# Designing a minibinder against a tripartite tricarboxylate transporter substrate-binding protein

The target is a tripartite tricarboxylate transporter substrate-binding protein from Pseudomonadota.

Target sequence: MKTLLSAAAAAILSVSAAYADWAPSGPIKLQIGFKAGGGADTMARLIAEDIQAEYGWTLLPENVTGAGGGVMARSVKDSAADGLTIGVGITDTFAYGVLAARDPGYATSDFEYLSTLAGTQMGIVAKSDRGWKNMSDVIAAAKAGEEISFGAMTPRLADGSYYIGKVNGVEFNIVSSYKGGKAVLNAVNASDVDIGWVAGPQKSGVSAGDLLNLANGEDKPLRVSPDAQTLAEIGVDFFFGATFVAIAPAGLPDDARLALSDAISTVVQKDGTKSNAFISKALTIKVMTGDEARSYVEGELADAEALLNATVE

Starting 67-residue minibinder: MKEEILKELDKIYDEHFDDLDDFGDYVIDLFIKYAKNGKITEEEAKEIFKEAGLDPLFKFFINYLKK

Folding the sequences together gives this model.
């Protein structure tokens, strides 16, 4: 009996010491790769408030915009690896963005990926009255000679539309001039395009039966369309959703990296925090840390290479 | 008035789920509408932003309102 009590006390003390050893020596610069007042900026600032409330750490947000997050990426890369500079952006910046830019000024390996935060609900969307049940029906219509217009809001999504066509032996009329997911959704609703990449605003139209997710662009089932056809079922091994991520310069000491990863991932996943509530309403909670986060970004880099190679062939 | 604004905020979440670059613009425009019509004060807006868990957007609202 005495040995069991001693072991329990020692285990309690060991757990209490594991994460309490590192705290920042001063304010943490939180560099946000997107415009002030936007949803990504709001999410990052709520994470900063939650970390202040839970850990007593001061995060000082500043917006560092440009080049699809690339300006922020360069700034973080060039910062000291001491835990006092972190960034919030999307994983695309560190994958597709590295390969698609002529001179990005950084590599995927220049960063610690502290935690992913949130993901979109990307689908290929059509009006339900078009008579298509899934993307295979659209591909069949295109093979039969129907001209299919396909809206995309980013170069990566336009490349995705091209790739889906190429691997299925069809050519889509890709319309890539849209400035965000709402613009693509409005174009689908207006019949300005037949189908389009939409990263979540289709939710209410799908729930009402006015729209369909013809295919799932994410690596997990869509919340409102859990049975949507996968891209794998139409010959595409890639995912096209956006994933938000917190980063630091490569070479962060292990104690700082673990403490920062734990603080960020904890507040994002904890019921009742401002960041958890915001992400649960505006996005989807999507948290990976450590080797899982790194492998996710490295997988996206490999997928982006394959995608870009296909678009030049 | 608060309940009305919170109801419209829920609609913004439902209708603009992935408009991450523009989400704050929708929220700010909502609050500007009520403030310019004299239906809420700046202090009432601050309270509603806090209750909604969108405190970081309050300073952008104030900056926009002063333009």
């Amino acid at each position: 009996m005495k040995t069991l009590l001693s072991a329990a006390a020692a285990a309690i003390l060991s757990v209490s010491a594991a994460y309490a050893d590192w705290a920042p020596s001063g304010p943490i610069k939180l560099q946000i790769g997107f415009k002030a007042g936007g949803g990504a900026d709001t999410m990052a600032r709520l994470i900063a408030e939650d970390i202040q409330a839970e850990y007593g750490w001061t995060l000082l947000p500043e917006n560092v915009t440009g080049a699809g997050g690339g300006v922020m990426a360069r700034s973080v890369k060039d910062s000291a690896a001491d835990g006092l500079t972190i960034g919030v952006g999307i994983t695309d910046t560190f994958a597709y963005g590295v390969l698609a830019a002529r001179d990005p000024g950084y590599a995927t390996s220049d960063f610690e990926y502290l935690s992913t935060l949130a993901g979109t609900q990307m689908g290929i969307v059509a009006k339900s009255d078009r008579g298509w049940k899934n993307m295979s029906d659209v591909i069949a219509a295109a093979k039969a000679g129907e001209e299919i217009s396909f809206g995309a809001m980013t170069p990566r999504l336009a490349d995705g539309s091209y790739y889906i066509g190429k691997v299925n032996g069809v050519e889509f009329n890709i319309v890539s001039s849209y400035k965000g997911g709402k613009a693509v959704l409005n174009a689908v609703n207006a019949s300005d395009v037949d189908i389009g990449w939409v990263a979540g605003p289709q939710k209410s139209g799908v729930s009402a039966g006015d729209l369909l997710n013809l295919a799932n662009g994410e690596d997990k089932p869509l919340r409102v369309s859990p049975d949507a056809q996968t891209l794998a079922e139409i010959g595409v091994d890639f995912f096209f959703g956006a994933t938000f991520v917190a980063i630091a310069p490569a070479g962060l000491p292990d104690d700082a990296r673990l403490a920062l990863s734990d603080a960020i991932s904890t507040v994002v996943q904890k019921d009742g925090t401002k960041s958890n509530a915001f992400i649960s309403k505006a996005l989807t909670i999507k948290v990976m840390t450590g080797d899982e986060a790194r492998s996710y970004v490295e997988g996206e880099l490999a997928d982006a290479e394959a995608l870009l190679n296909a678009t030049v062939e | 008035m608060k309940e009305e604004i919170l109801k419209e905020l829920d609609k913004i979440y439902d209708e603009h789920f992935d408009d991450l670059d523009d989400f704050g613009d929708y929220v700010i425009d909502l609050f500007i509408k009520y403030a310019k019509n004299g239906k809420i004060t700046e202090e009432e807006a601050k309270e509603i932003f806090k209750e909604a868990g969108l405190d970081p957007l309050f300073k952008f609202f104030i900056n926009y309102l002063k333009k």

The target site combines a glycine-rich stretch (Gly37 to Gly39), nonpolar residues including Phe34, Ile90, Phe244 and Phe278, and several lysines. All structures and binding outcomes here come from computation, not experiment.

Each variant is made from, and compared with, the best design so far, called the reference. Changes always refer to the binder.

## 1. D18M/D21I/D55H

This variant replaces loop residues Asp18 and Asp21 and helix 4 residue Asp55, whose contacts are unknown because the starting design has no reliable placement. With these changes applied, predicted binding is reduced. The variant cannot be placed either, so contacts offer no explanation.

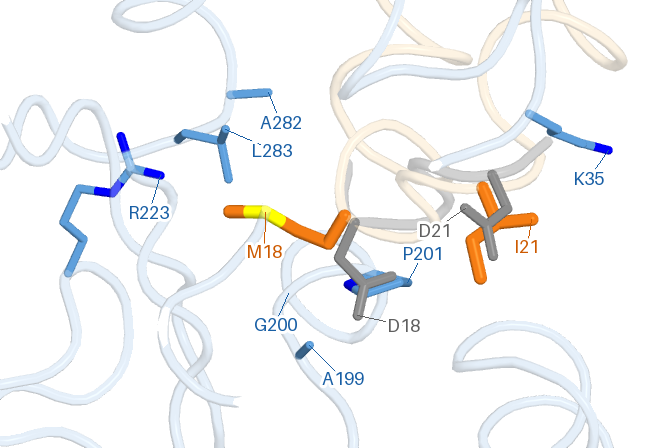
D18M and D21I near target Lys35, Pro201 and Leu283, with old side chains gray, new ones orange and target residues blue. In every panel, a dashed line is a polar contact in that particular model; the text follows the consensus of the predictions, so the two can differ.

## 2. D14E/F17M/L20Y

Asp14 in helix 1 and loop residues Phe17 and Leu20 likewise have no assignable contacts. Summary for D14E/F17M/L20Y: a large predicted improvement, and a new reference.

A defined complex emerges. Glu14 hydrogen-bonds to target Ser204, Met17 lies against target Phe278, Ile279 and Lys281 to Leu283, and Tyr20 meets target Phe34, Ala40, Ile90 and Phe244. The Tyr20 backbone also bonds to target Gly39 and Ala40. Flexible methionine and aromatic tyrosine plausibly suit these two nonpolar patches, though no single change can be credited.

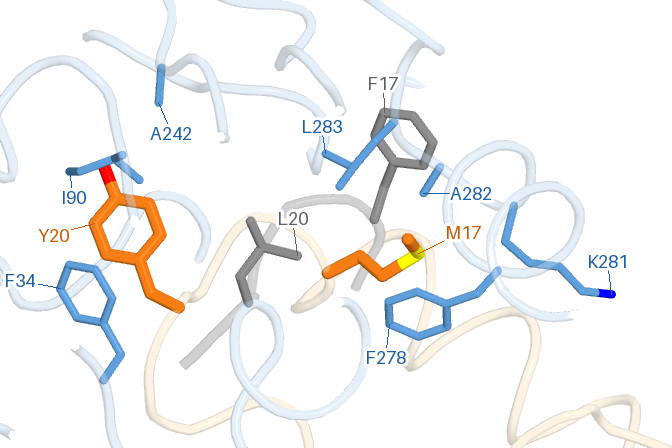
L20Y and F17M with target Phe34, Ile90, Phe278 and Leu283.

## 3. E15R/D18L/F23L

In the reference, Glu15 in helix 1 forms a salt bridge with target Lys182, Asp18 contacts target Ala199 and Pro201, and Phe23 in helix 2 rests on target Gly38, Gly39 and Phe278. Per the model, these changes probably impair recognition severely. No dependable pose remains. Arginine may repel the lysine, and leucine may cover the flat glycine backbone less well than a ring.

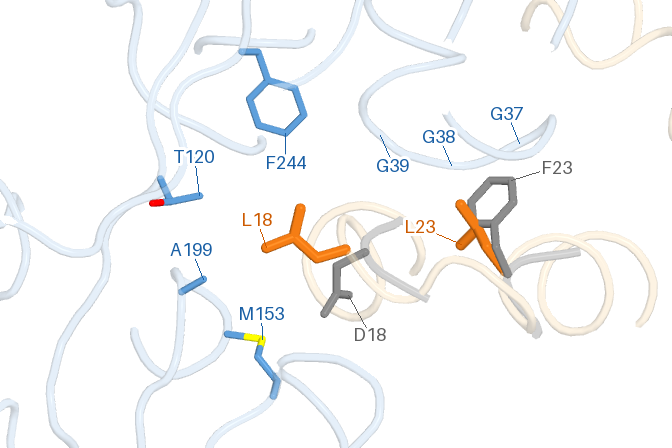
D18L and F23L near target Gly38, Gly39 and Ala199, with the old binder overlaid on the new pose.

## 4. D21L/D22W/G24L

Asp21 contacts target Phe34 and hydrogen-bonds to the backbone of target Lys35. In helix 2, Asp22 pairs with that lysine's charge, and Gly24 makes a backbone hydrogen bond with target Gly37. The short version: much worse binding is expected. The binder loses its defined placement, perhaps because polar contacts disappear and leucine crowds the close backbone approach that glycine allows.

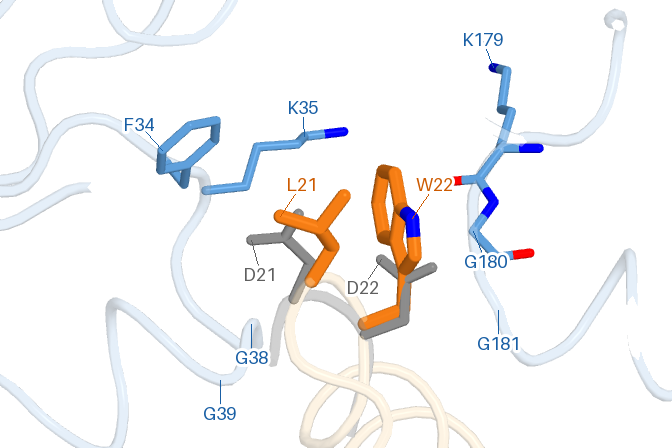
D21L and D22W near target Phe34, Lys35 and Lys179, with the old binder overlaid on the new pose.

## 5. Y20G/D21N

Tyr20 occupies the target patch around Phe34, Ile90 and Phe244, while Asp21 holds the backbone of target Lys35. With Y20G/D21N applied, predicted binding is greatly reduced. The pose becomes uncertain. Glycine removes the ring and loosens the loop, a likely cause, although the milder asparagine change is not tested alone.

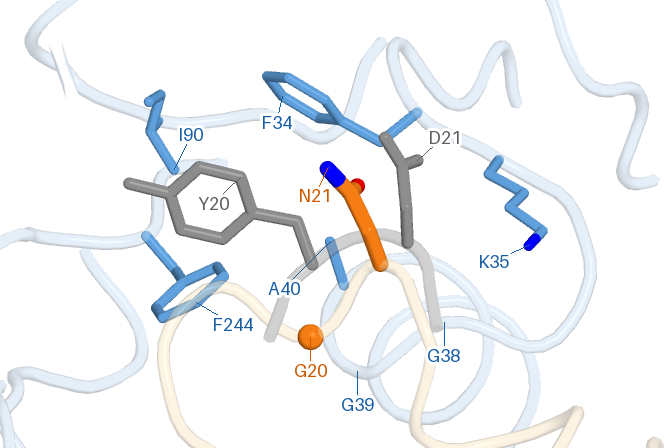
Y20G and D21N with target Phe34, Lys35, Ile90 and Phe244.

## 6. Y13M/D18M/D55H/L57M

Tyr13 in helix 1 contacts target Phe278 and Lys281, and Asp18 touches target Ala199 and Pro201. In helix 4, Asp55 pairs with target Lys274 but lies near target Glu49, while Leu57 meets target Gly37. Summary for this variant: a large computed improvement, carried forward as the reference.

His55 hydrogen-bonds to target Glu49 and still touches Lys274, probably relieving repulsion between acids. Met18 covers target Gly200 and Pro201, Met13 retains target Lys281, and Met57 retains target Gly37. Some contacts lapse, including the salt bridge from Asp22. D18M and D55H also occur in the unsuccessful variant 1, so any benefit from them apparently depends on the surrounding sequence.

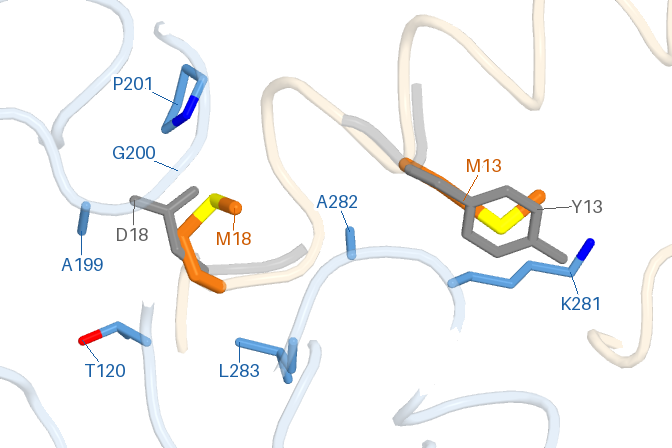
D18M and Y13M with target Gly200, Pro201 and Lys281.

## 7. M18K/Y20V/F60R

Met18 lies on target Gly200 and Pro201, Tyr20 on target Phe34, Ile90, Ala242 and Phe244, and Phe60 in helix 4 on target Ala36 and Gly37. Per the model, M18K/Y20V/F60R probably impairs recognition greatly. No credible placement survives. Valine may be too short for its patch, and added positive charges may suit a lysine-rich site poorly.

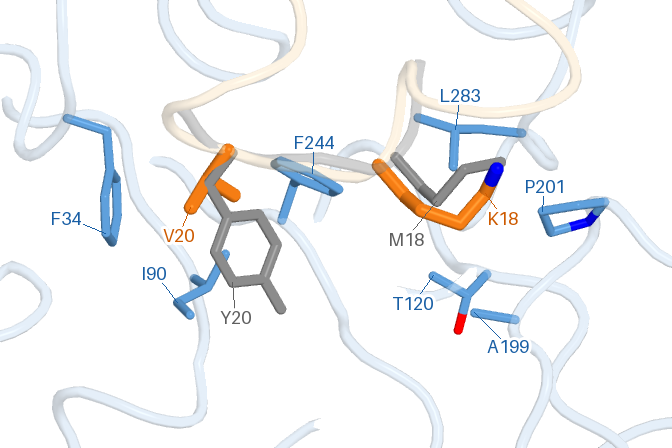
Y20V and M18K with target Phe34, Ile90, Pro201 and Phe244.

## 8. M17D/Y20F/F60H

Met17 covers the target's Phe278 patch, Tyr20 its Phe34 patch, and Phe60 its Ala36 and Gly37. The short version: far worse predicted binding.

The binder shifts. Asp17 moves to target Ala199 and Gly200, while Phe20 leaves target Phe34 and Ile90 for a surface including Met43, Phe278 and Leu283. His60 keeps the old contacts, but Glu14 loses its bonds to target Ser204. Possibly the charged aspartate abandons the nonpolar patch and Phe20 takes its place, so the missing tyrosine hydroxyl need not be responsible.

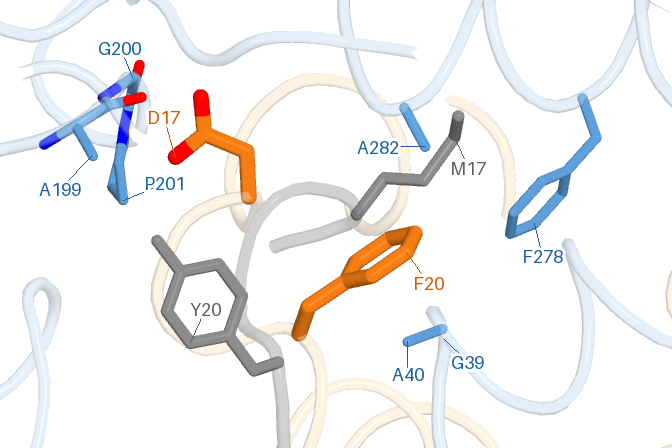
Y20F and M17D near target Gly39, Ala199 and Phe278, with the old binder overlaid on the new pose.

## 9. E15D/M18W/D22E/G53I

Glu15 pairs with target Lys182, and Met18 contacts target Gly200 and Pro201. Asp22 and loop residue Gly53 only graze target Lys179 and Leu46, respectively. With these changes applied, modelled binding is reduced.

Asp15 keeps the salt bridge, Glu22 finds no lasting partner, Trp18 reaches target Thr120 and Met153, and Ile53 packs between target Leu46 and Lys274, among others. However, binder Asp19 loses its backbone bond to target Gly39, and binder Lys11 approaches target Lys182. The added bulk may disturb the loop's fit more than the new packing repays.

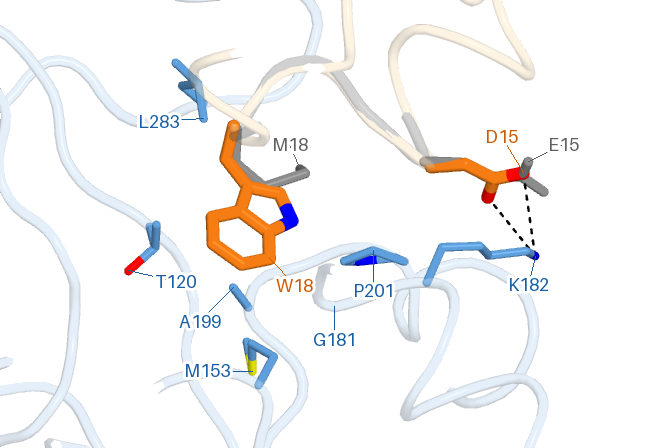
M18W and E15D with target Thr120, Met153, Lys182 and Pro201.

## 10. E14L/F23D

Glu14 hydrogen-bonds to the side chain and backbone of target Ser204, and Phe23 contacts target Gly38 and Phe278. Summary for E14L/F23D: a major predicted setback. The complex is no longer well defined. Leucine cannot make those hydrogen bonds, and aspartate puts charge beside an aromatic ring; either could account for the loss.

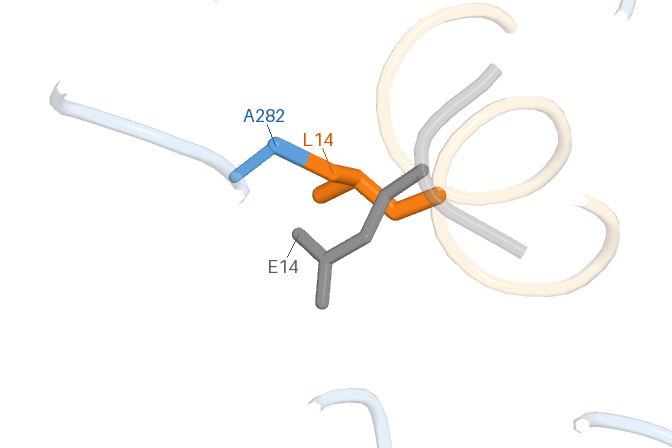
E14L near target Ala282, with the old binder overlaid on the new pose.

## 11. D10Y/K59Y

Asp10 in helix 1 brushes target Lys281, and Lys59 in helix 4 sits near the like-charged target Arg45. Per the model, D10Y/K59Y probably impairs recognition substantially. Tyr10 leans on the lysine, Tyr59 has no stable contact, and Met18 and Tyr20 lose target Gly200 and Ala242, respectively. Removing an acid near a lysine may matter, but these modest differences do not explain so large a decline.

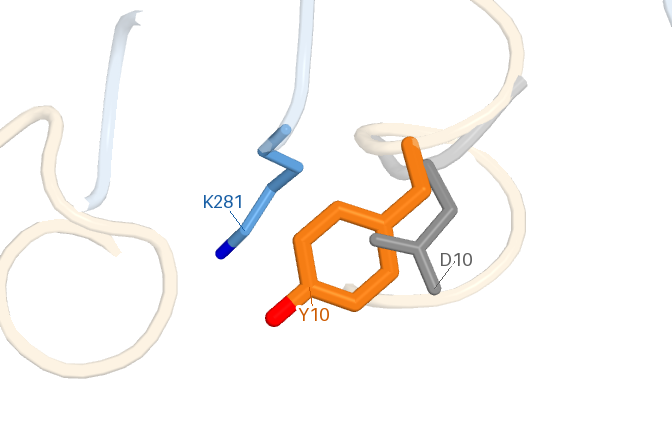
D10Y beside target Lys281.

## 12. I28F/A35V

Ile28 and Ala35, both in the binder's helix 2, make no consistent contact with the target. The short version for I28F/A35V: better binding is predicted, and this variant becomes the reference.

Phe28 only skims target Gly37, and Val35 still lacks a steady partner. Elsewhere, Phe23 gains target Gly39, and Phe60 exchanges target Gly37 for Arg45. The larger side chains may adjust packing within the binder, an indirect effect that the contacts cannot establish.

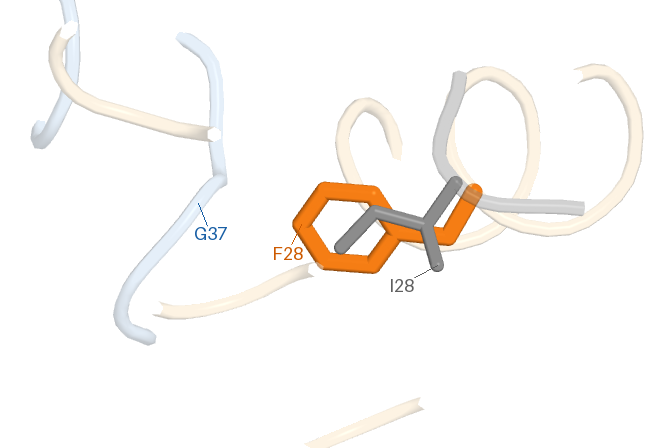
I28F beside target Gly37.

## 13. D10Q/E14P/D22V

In this reference, Asp10 and Asp22 form salt bridges with target Lys281 and Lys179, respectively, and Glu14 bonds to target Ser204. With D10Q/E14P/D22V applied, binding is predicted to fall sharply. Gln10 and Val22 hold no steady contacts, Pro14 hardly reaches the target, and Asp19 loses its backbone bond to target Gly39. Lost polar interactions probably contribute, and proline may also distort helix 1.

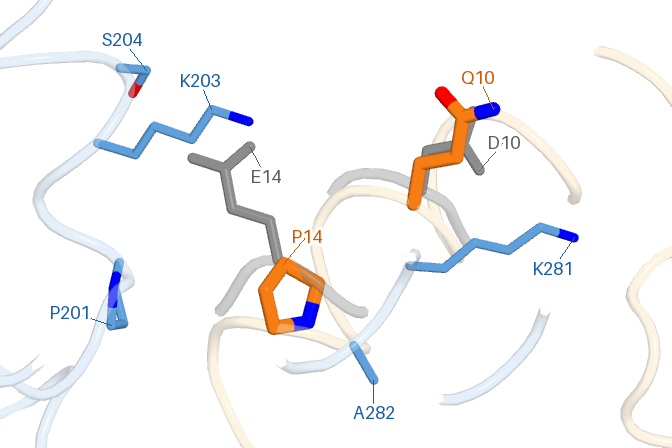
E14P and D10Q with target Pro201, Ser204 and Lys281.

## 14. D10M/M17Y/D25W

Asp10 pairs with target Lys281, Met17 sits among target Phe278, Ile279, Ala282 and Leu283, and Asp25 in helix 2 lightly touches target Lys35. Summary for this variant: a large computed setback. Its position on the target is unresolved. A rigid tyrosine may fit poorly where methionine can bend, and removing two acids may weaken attraction to the target's lysines.

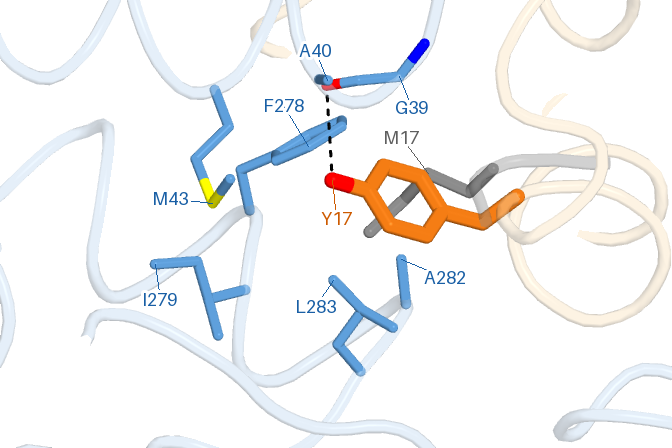
M17Y with target Met43, Phe278, Ile279 and Leu283.

## 15. Y20I/F28Q/P56Y/K59E

Tyr20 spans target Phe34, Ile90, Ala242 and Phe244, and Phe28 grazes target Gly37. In helix 4, Pro56 rests on target Arg45 and Leu46, with Lys59 near the same arginine. Per the model, these changes probably impair recognition severely.

Ile20 reaches only target Phe34 and Ile90, while Gln28 and Glu59 lack steady partners. Tyr56 gains a hydrogen bond to target Glu49, but Glu14 and Asp19 lose theirs to target Ser204 and Gly39. Incomplete filling at position 20 may unsettle the loop, although that change is not isolated.

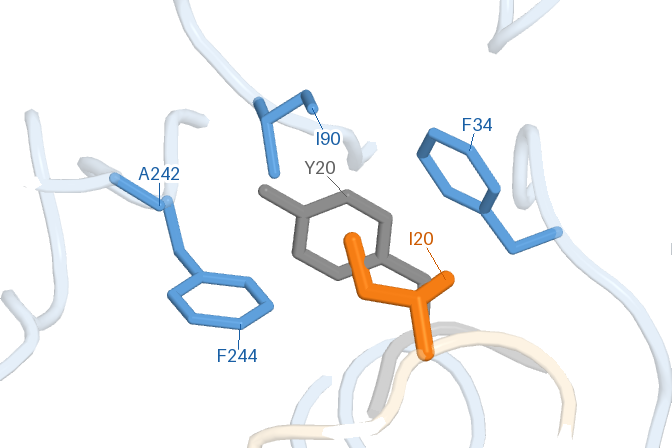
Y20I with target Phe34, Ile90, Ala242 and Phe244.

## Final design

Variant 12 is the best overall, with a confidently modelled interface and far better predicted binding than the start. It carries Y13M/D14E/F17M/D18M/L20Y/I28F/A35V/D55H/L57M, accumulated from variants 2, 6 and 12.

Final sequence: MKEEILKELDKIMEEHMMDYDDFGDYVFDLFIKYVKNGKITEEEAKEIFKEAGLHPMFKFFINYLKK

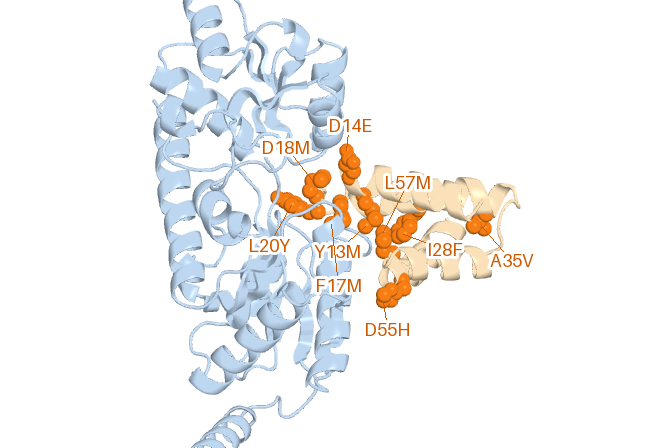
The final complex, with the target pale blue, the binder pale orange and side chains that differ from the start as orange spheres.

## What the target wants from a binder

The predictions favor an interface centered on binder residues 13 to 24, although individual preferences are inferred from grouped changes. Flexible, nonpolar Met17 suits the target's Phe278 patch, Tyr20 spans its Phe34 patch, and Met18 covers its Gly200 and Pro201. Aromatic Phe23 lies along the target's glycine-rich stretch, where Asp19 and the small Gly24 form backbone hydrogen bonds.

Around this core, the predictions favor acids: Glu14 for target Ser204, Asp21 for the backbone of target Lys35, and Asp10, Glu15 and Asp22 for target Lys281, Lys182 and Lys179. Helix 4 adds His55 as a hydrogen-bond partner for target Glu49, with nonpolar packing from Leu54, Pro56, Met57 and Phe60.

They disfavor variants that put charge at positions 17 or 23, shrink position 20, strip the surrounding acids, place proline in helix 1 or add bulk at the expense of backbone hydrogen bonds.